# Editing a minibinder against an acyl-CoA thioesterase

The target is an acyl-CoA thioesterase from Acidobacteriaceae.

Target sequence: MQEILNRLLQQDDAMMPYGKTLGFRVESIGKGEAVVTLSCSTSLHNVFGYTHGGAIFSIADTAIGLAHLSSIEENHTATTVESNIHYLRPALAGGLRASAHVVKQGRTLSFYECDITDEDGRIIARVSATMMTLEADRSRGRSEIYKAEELVVA

Starting binder: GSPKIKSWEDLKKYLVDSFKKLGINLKLKLYGIKDYGEDDDDEDNPKERYDIYVKSLDGKKFSKKDKKKIEKLIKKIEKELKKQGIDADIDIIN

In silico complex, binder last:
Amino acid sequence: MQEILNRLLQQDDAMMPYGKTLGFRVESIGKGEAVVTLSCSTSLHNVFGYTHGGAIFSIADTAIGLAHLSSIEENHTATTVESNIHYLRPALAGGLRASAHVVKQGRTLSFYECDITDEDGRIIARVSATMMTLEADRSRGRSEIYKAEELVVA
Amino acid sequence: GSPKIKSWEDLKKYLVDSFKKLGINLKLKLYGIKDYGEDDDDEDNPKERYDIYVKSLDGKKFSKKDKKKIEKLIKKIEKELKKQGIDADIDIIN
């Protein structure tokens, strides 16, 4: 895992071809944090001329995934259980910065937040996500969430 | 007297009833997890465990006073569930 993260920081497109497809860069990874940047190009526009919400989500999702991978053991991998995004401001041009950090690392599940900002520091979107840590070698066993529920206590 | 917990519904009721006594507005995120081992015999009898997360209802951090009350209750609940042979882990998100 650490070799993959190091190559991503060296902008080795072979490590994550999706990054090349969208044109985003990994700026930093480590200690439950990660930063991914994107230059907004016309190839990423939606029909209204704004940066496509899918591209904005993609840099946040990537930053969250890398932040989590930087904080787990080498023999583990991760999957996203849930992600929620709030789009707060349109992104027309310039650079976007997705800054992800761990909020809580639990026994199995970890919770992340990621702010996407423009070059002026304005918040474009906010993402929260739940990550599950998994054994990378499936022959050693597997885990699954078979029930999930949210209960309000007022 | 703690209730005997034999089902997912029993666990939910126990947790809600216990946390309600604190008088703190909160959410419980409950996850039931099955662990399957390497051995084929384990495919039909996975180990079950529960991860529970406590979050404020309004998304803000709990006050120091409330957090201490929640932590104290968490320890009590985890001890009781362990006594009943139930593998549960409870954490405060923020």

Every structure and binding outcome here is a computational prediction, with no experimental measurement behind it.

## 1. What happens with K12A and L30G?

The binder's helix residue K12 forms a salt bridge with target E149, and both it and strand residue L30 rest against target L151. By the model, the edited design is less likely to bind, so the starting design remains the parent. A12 still touches L151 but loses the bridge, while G30 keeps only its backbone hydrogen bond to E149. Losing the charge pair, the cover over L151, or both may be responsible.

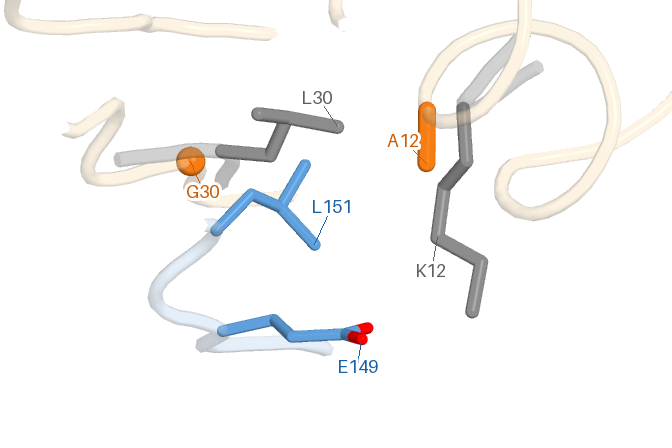
Edits L30G and K12A beside target E149 and L151, with old side chains gray, new ones orange and target residues blue. Each close-up shows one of several predicted models, with close polar atoms joined by dashes; the description keeps to bonds found in a majority of the models.

## 2. How does R49K fare?

Binder R49 hydrogen-bonds to target T108 and lies near the like-charged R107. Lysine makes binding less likely in the model, and the parent stands. K49 keeps both the hydrogen bond and the charged neighbor, so the contacts leave the drop unexplained.

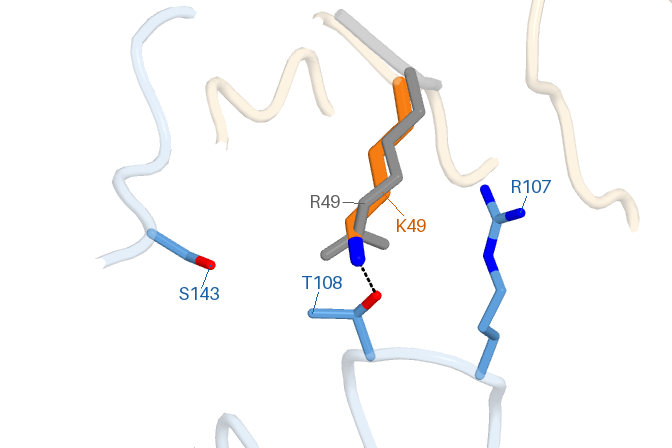
R49K with target R107, T108 and S143.

## 3. What do D51N and D89E do?

Binder D51 makes a salt bridge with target R107 and a hydrogen bond to T108, while D89 lies against R107. The model finds this pair more likely to bind, and the design becomes the parent. N51 now contacts target L109, and the longer E89 hydrogen-bonds to the R107 backbone. Elsewhere, binder K29 pairs with target E82, and binder Y31 hydrogen-bonds to E82 and T130. These polar links may outweigh the lost bridge, though neither edit can be credited alone.

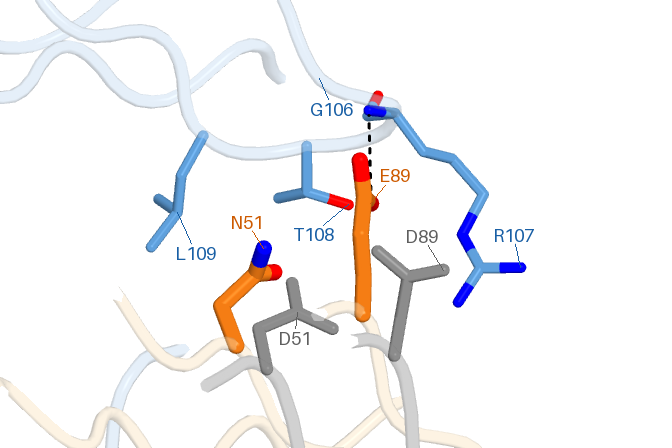
D51N and D89E with target G106, R107, T108 and L109.

## 4. What comes of I24M, L28F, I33K and N51A?

Binder I24 grazes target V153, L28 leans on it, I33 contacts T108, and N51 touches L109. The result is far less likely to bind, by the model, and is discarded. M24 remains peripheral, F28 adds contact with L151, A51 still meets L109, and K33 shifts to target M132 and I145. A charge between those nonpolar side chains could be costly, but the other edits may contribute too.

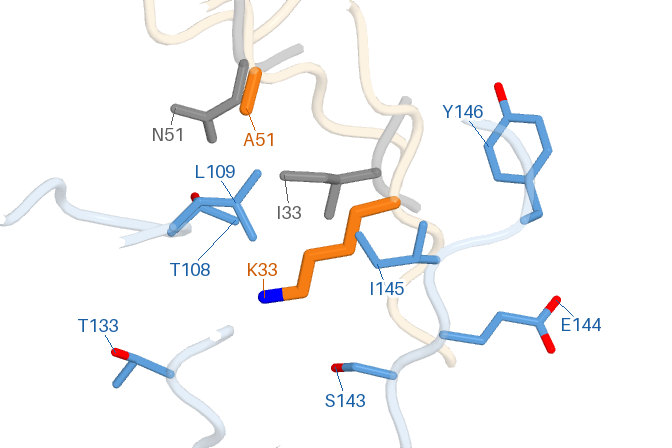
I33K and N51A near target T108, L109, S143, E144, I145 and Y146.

## 5. Where do V16L, K20I, Y36F and R49I lead?

Binder V16 sits against target L151 and V153, and K20 against V153. Binder Y36 hydrogen-bonds to target E144, and R49 to T108. Together the edits make binding much less likely in the model, leaving the parent unchanged. I20 keeps its contact, but L16 loses V153, and F36 and I49 cannot form the old side-chain hydrogen bonds. Stripping polar groups from this polar stretch of the interface is one plausible cost.

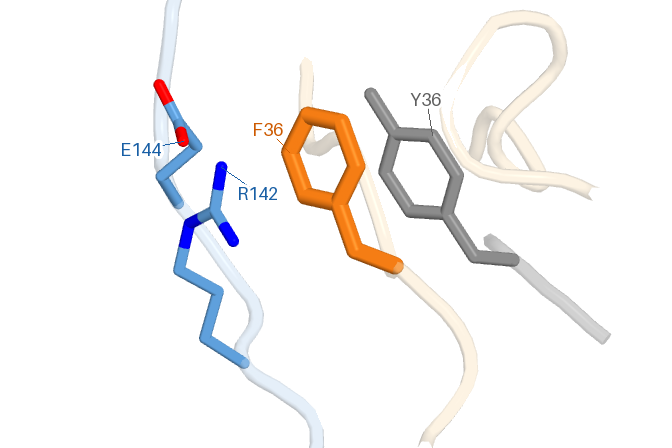
Y36F with target R142 and E144.

## 6. What about L30V by itself?

Binder L30 joins target E149 through the backbone and lays its side chain on L151. With valine, the model rates the design far less likely to bind, and the parent is kept. V30 preserves both contacts, although binder Y31 next door loses its hydrogen bond to target T130. That small shift does not clearly account for so large a drop.

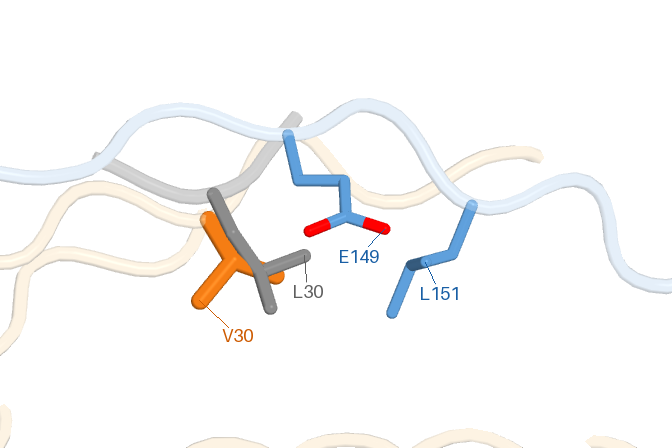
L30V with target E149 and L151.

## 7. What follows from V16L and E38D?

Binder V16 touches target L151 and V153, and loop residue E38 lies along target R140. Binding becomes much less likely, by the model, so neither edit is retained. D38 still contacts R140, whereas L16 again loses V153, and binder Y31 loses its bond to target T130. Valine may fit the nonpolar patch better than leucine, though V16L is never tested alone.

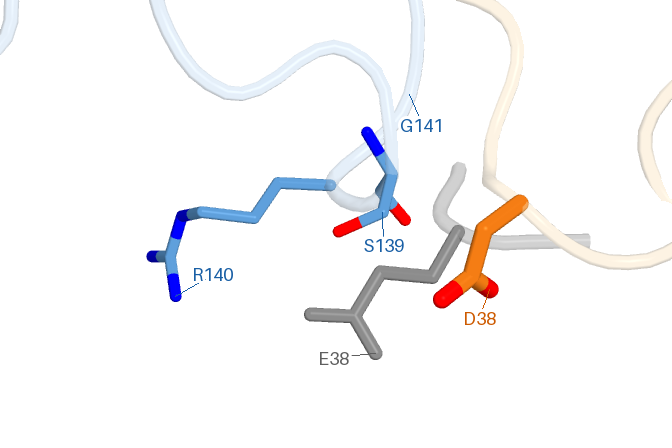
E38D with target S139, R140 and G141.

## 8. How do V16K, L26S, Y31R and D91M turn out?

Binder V16 and L26 both meet target V153, and D91 forms a salt bridge with target K104. Binder Y31 nestles among target V81, L109, T130, I145 and A148, hydrogen-bonding to E82 and T130. The model judges the variant less likely to bind, and the parent stays. K16 hardly reaches the target, S26 keeps only its backbone bond, and M91 loses the bridge. R31 pairs with E82 and touches I145 but gives up the rest of that pocket. Reduced nonpolar contact is a likely cause.

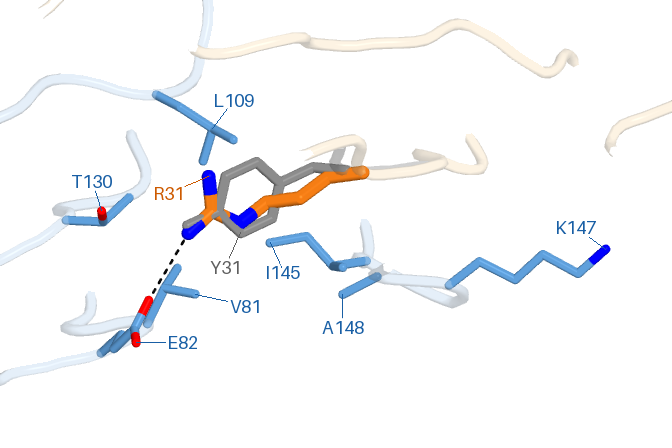
Y31R with target V81, E82, L109, T130, I145, K147 and A148.

## 9. What is the effect of Y31I and E38D?

Binder Y31 occupies the pocket by target E82 and T130, while E38 contacts R140. This design is far less likely to bind in the model and is set aside. D38 stays on R140, but I31 reaches only L109 and I145 and has no hydroxyl to offer. The pocket probably needs tyrosine's reach and polar tip, although E38D could share the blame.

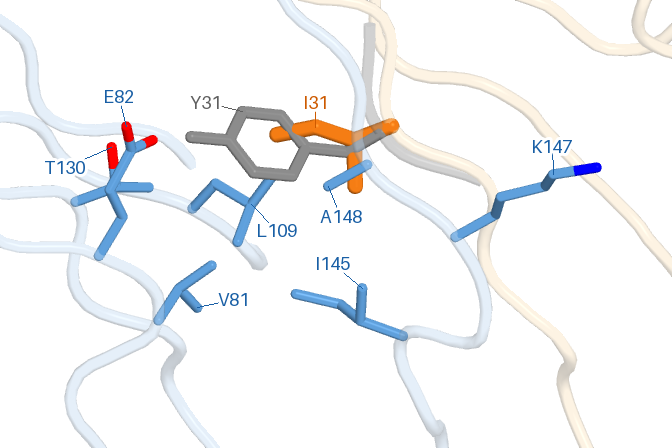
Y31I with target V81, E82, L109, T130, I145, K147 and A148.

## 10. What does N25P change?

Binder N25 sits in a loop against A154, the target's last residue. The modelled chance of binding is about the same, and the parent is retained. P25 leaves A154 and only brushes V153, suggesting that this edge contact contributes little.

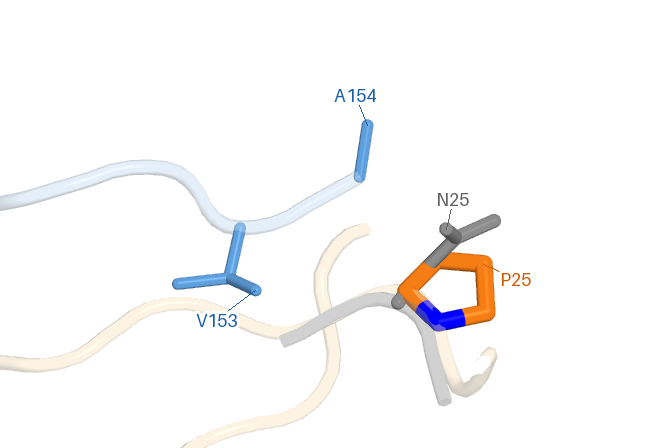
N25P with target V153 and A154.

## 11. What happens with I92L?

Binder I92, in the third strand, has no consistent contact with the target. Leucine makes the design more likely to bind, by the model, and it takes over as parent. L92 makes no steady contact either, but binder I93 gains contact with target K104, K55 with F111, and K27 forms a salt bridge with E150. The edit may act indirectly, by adjusting how the binder's strands sit.

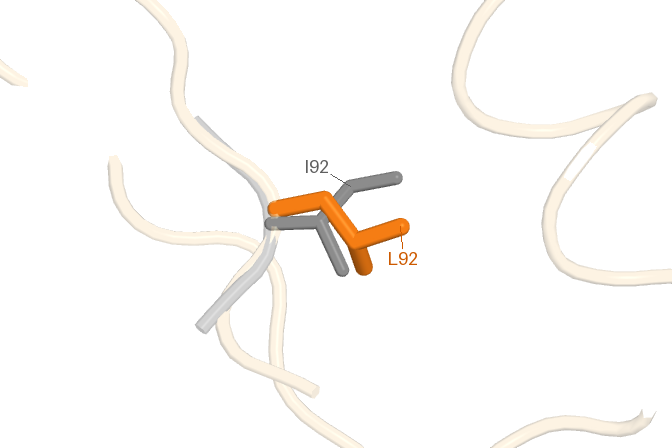
I92L, with no target residue close enough to be drawn.

## 12. How do S56A and L57K fare?

Binder S56 has no steady target contact, and L57 touches target V152. The model sees about the same likelihood of binding, so the parent carries on. A56 remains off the interface and K57 still lies against V152. Lysine's hydrocarbon stem can perhaps stand in for leucine here.

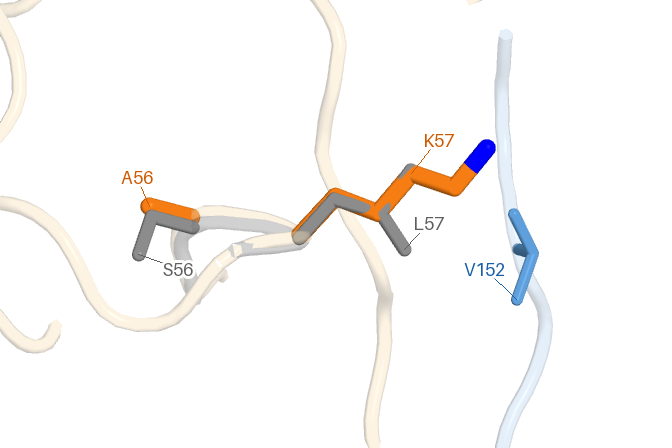
L57K and S56A with target V152.

## 13. What comes of N25G, K29T, E89V and D91V?

Binder N25 skims the target's end. Binder K29 and D91 form salt bridges with target E82 and K104 respectively, and E89 hydrogen-bonds to the R107 backbone. By the model, binding is much less likely, and the edits are dropped. G25 stays marginal, T29 scarcely reaches the target, V89 loses steady contact, and V91 touches K104 without a charge to pair with it. The combined loss of polar links probably explains the decline.

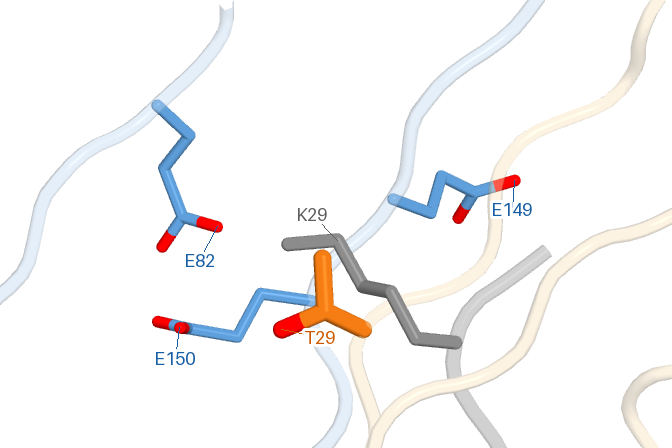
K29T with target E82, E149 and E150.

## 14. What do L30V, Y50F, Y53F and K55L do together?

Binder L30 rests on target L151, and Y50 grazes Y146. Binder Y53 contacts target F111 and T130 and hydrogen-bonds to the S110 backbone, while K55 lies against F111. The model considers this combination more likely to bind, making it the new parent.

V30 and F50 keep the old contacts. F53 gives up the hydrogen bond but spreads across L109, S110, F111 and T130, with L55 also on F111. Binder K29 gains a bridge to target E150. Nonpolar side chains plausibly suit the F111 surface, though no edit is isolated. Since L30V did poorly alone, it either depends on its surroundings or is offset here.

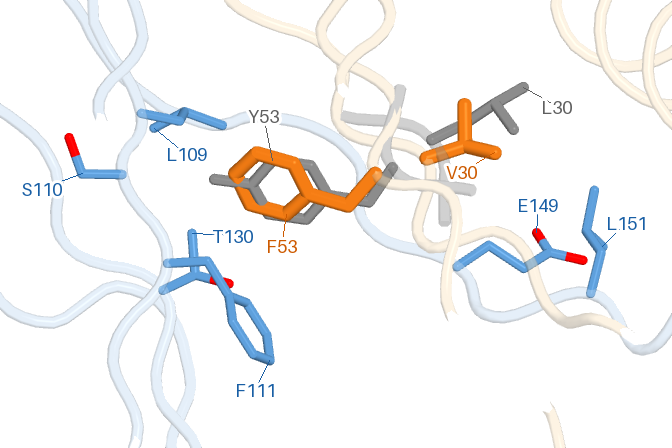
Y53F and L30V with target L109, S110, F111, T130, E149 and L151.

## 15. What about K27H?

Binder K27 lies along target E150 and forms a salt bridge with it. Histidine leaves the design about as likely to bind, by the model, and is not carried forward. H27 hydrogen-bonds to E150 and adds contact with V152, which may make up for the lost bridge.

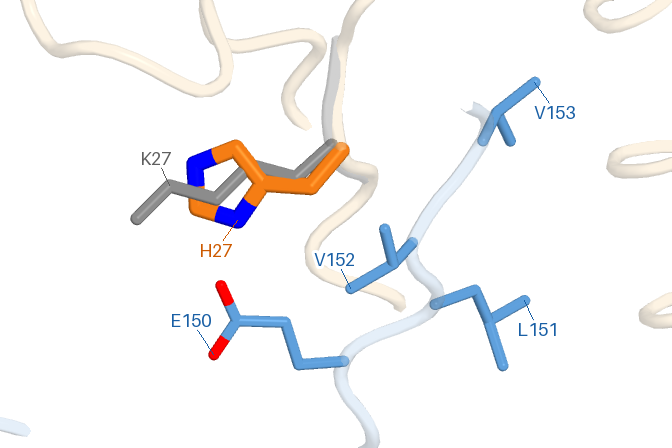
K27H with target E150, L151, V152 and V153.

## 16. Where do N25G, G32P, I33Y and L55S lead?

Binder N25 touches target A154, and G32 makes backbone hydrogen bonds with Y146 and K147. Binder I33 contacts target T108 and L109, and L55 meets F111. The model rates the outcome far less likely to bind, so the parent holds. G25 loosens from A154, Y33 trades L109 for M132 and I145 while hydrogen-bonding to T108, and S55 loses F111. P32 loses the K147 bond, as proline has no backbone NH to donate. Interrupted strand pairing and an uncovered F111 are both plausible causes.

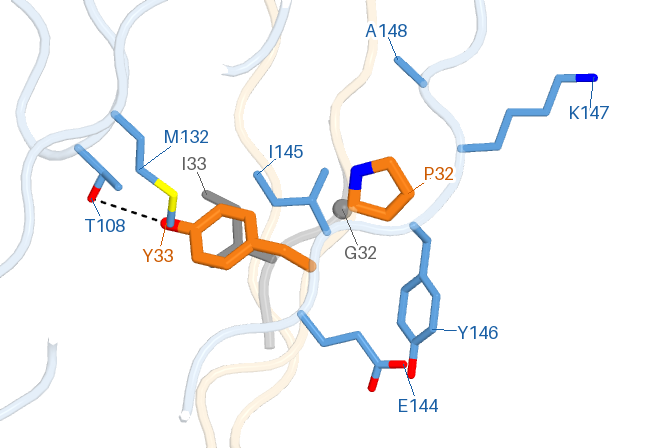
I33Y and G32P near target T108, M132, I145, Y146 and K147.

## 17. What is the effect of Y31E and N94A?

Binder Y31 fills its pocket and hydrogen-bonds to target E82 and T130, while the terminal N94 just brushes target V103. Binding is much less likely in the model, and the parent remains. A94 has no steady contact, and E31 keeps only L109 and A148. Glutamate loses both hydrogen bonds and brings a negative charge toward E82, making it the likelier culprit.

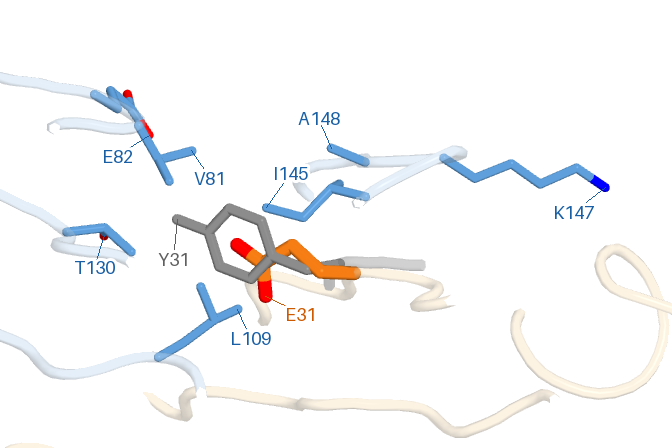
Y31E with target V81, E82, L109, T130, I145, K147 and A148.

## Which design ranks best, and what does this target want?

The best design comes from trial 14 and carries L30V, Y50F, D51N, Y53F, K55L, D89E and I92L. By the model, it is far more likely to bind than the starting design, and its interface is predicted with confidence.

Final binder: GSPKIKSWEDLKKYLVDSFKKLGINLKLKVYGIKDYGEDDDDEDNPKERFNIFVLSLDGKKFSKKDKKKIEKLIKKIEKELKKQGIDAEIDLIN

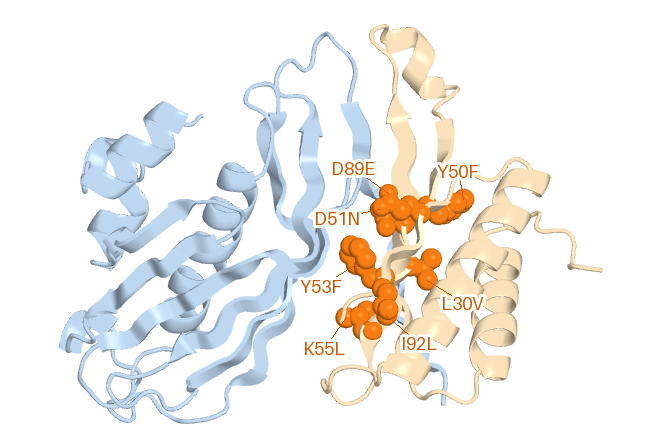
The final complex, with the target pale blue, the binder pale orange and side chains that differ from the start as orange spheres.

The predictions favor a binder strand, residues 26 to 36, that pairs backbone to backbone with target R142 to V153. At its center, binder Y31 offers a ring for the pocket around target V81, L109 and I145, and a hydroxyl for E82 and T130. Every design replacing it fares worse, although each carries other edits.

Nonpolar binder side chains are favored on two patches: V16, L26, L28 and residue 30 over target L151 and V153, and F53, L55 and I93 around target F111. Polar partners border these patches, with binder K12 at target E149, K29 at E82 and E150, Y36 at E144, R49 at T108, and E89 at the R107 backbone. Leucine is preferred to isoleucine at binder position 92, despite having no steady target contact.

Binder positions 25, 27, 56 and 57 tolerate some change. The predictions argue against lysine at 49 and, less directly, against proline in the pairing strand, a charge at 31 or 33, larger residues at 16, and removing several polar links at once.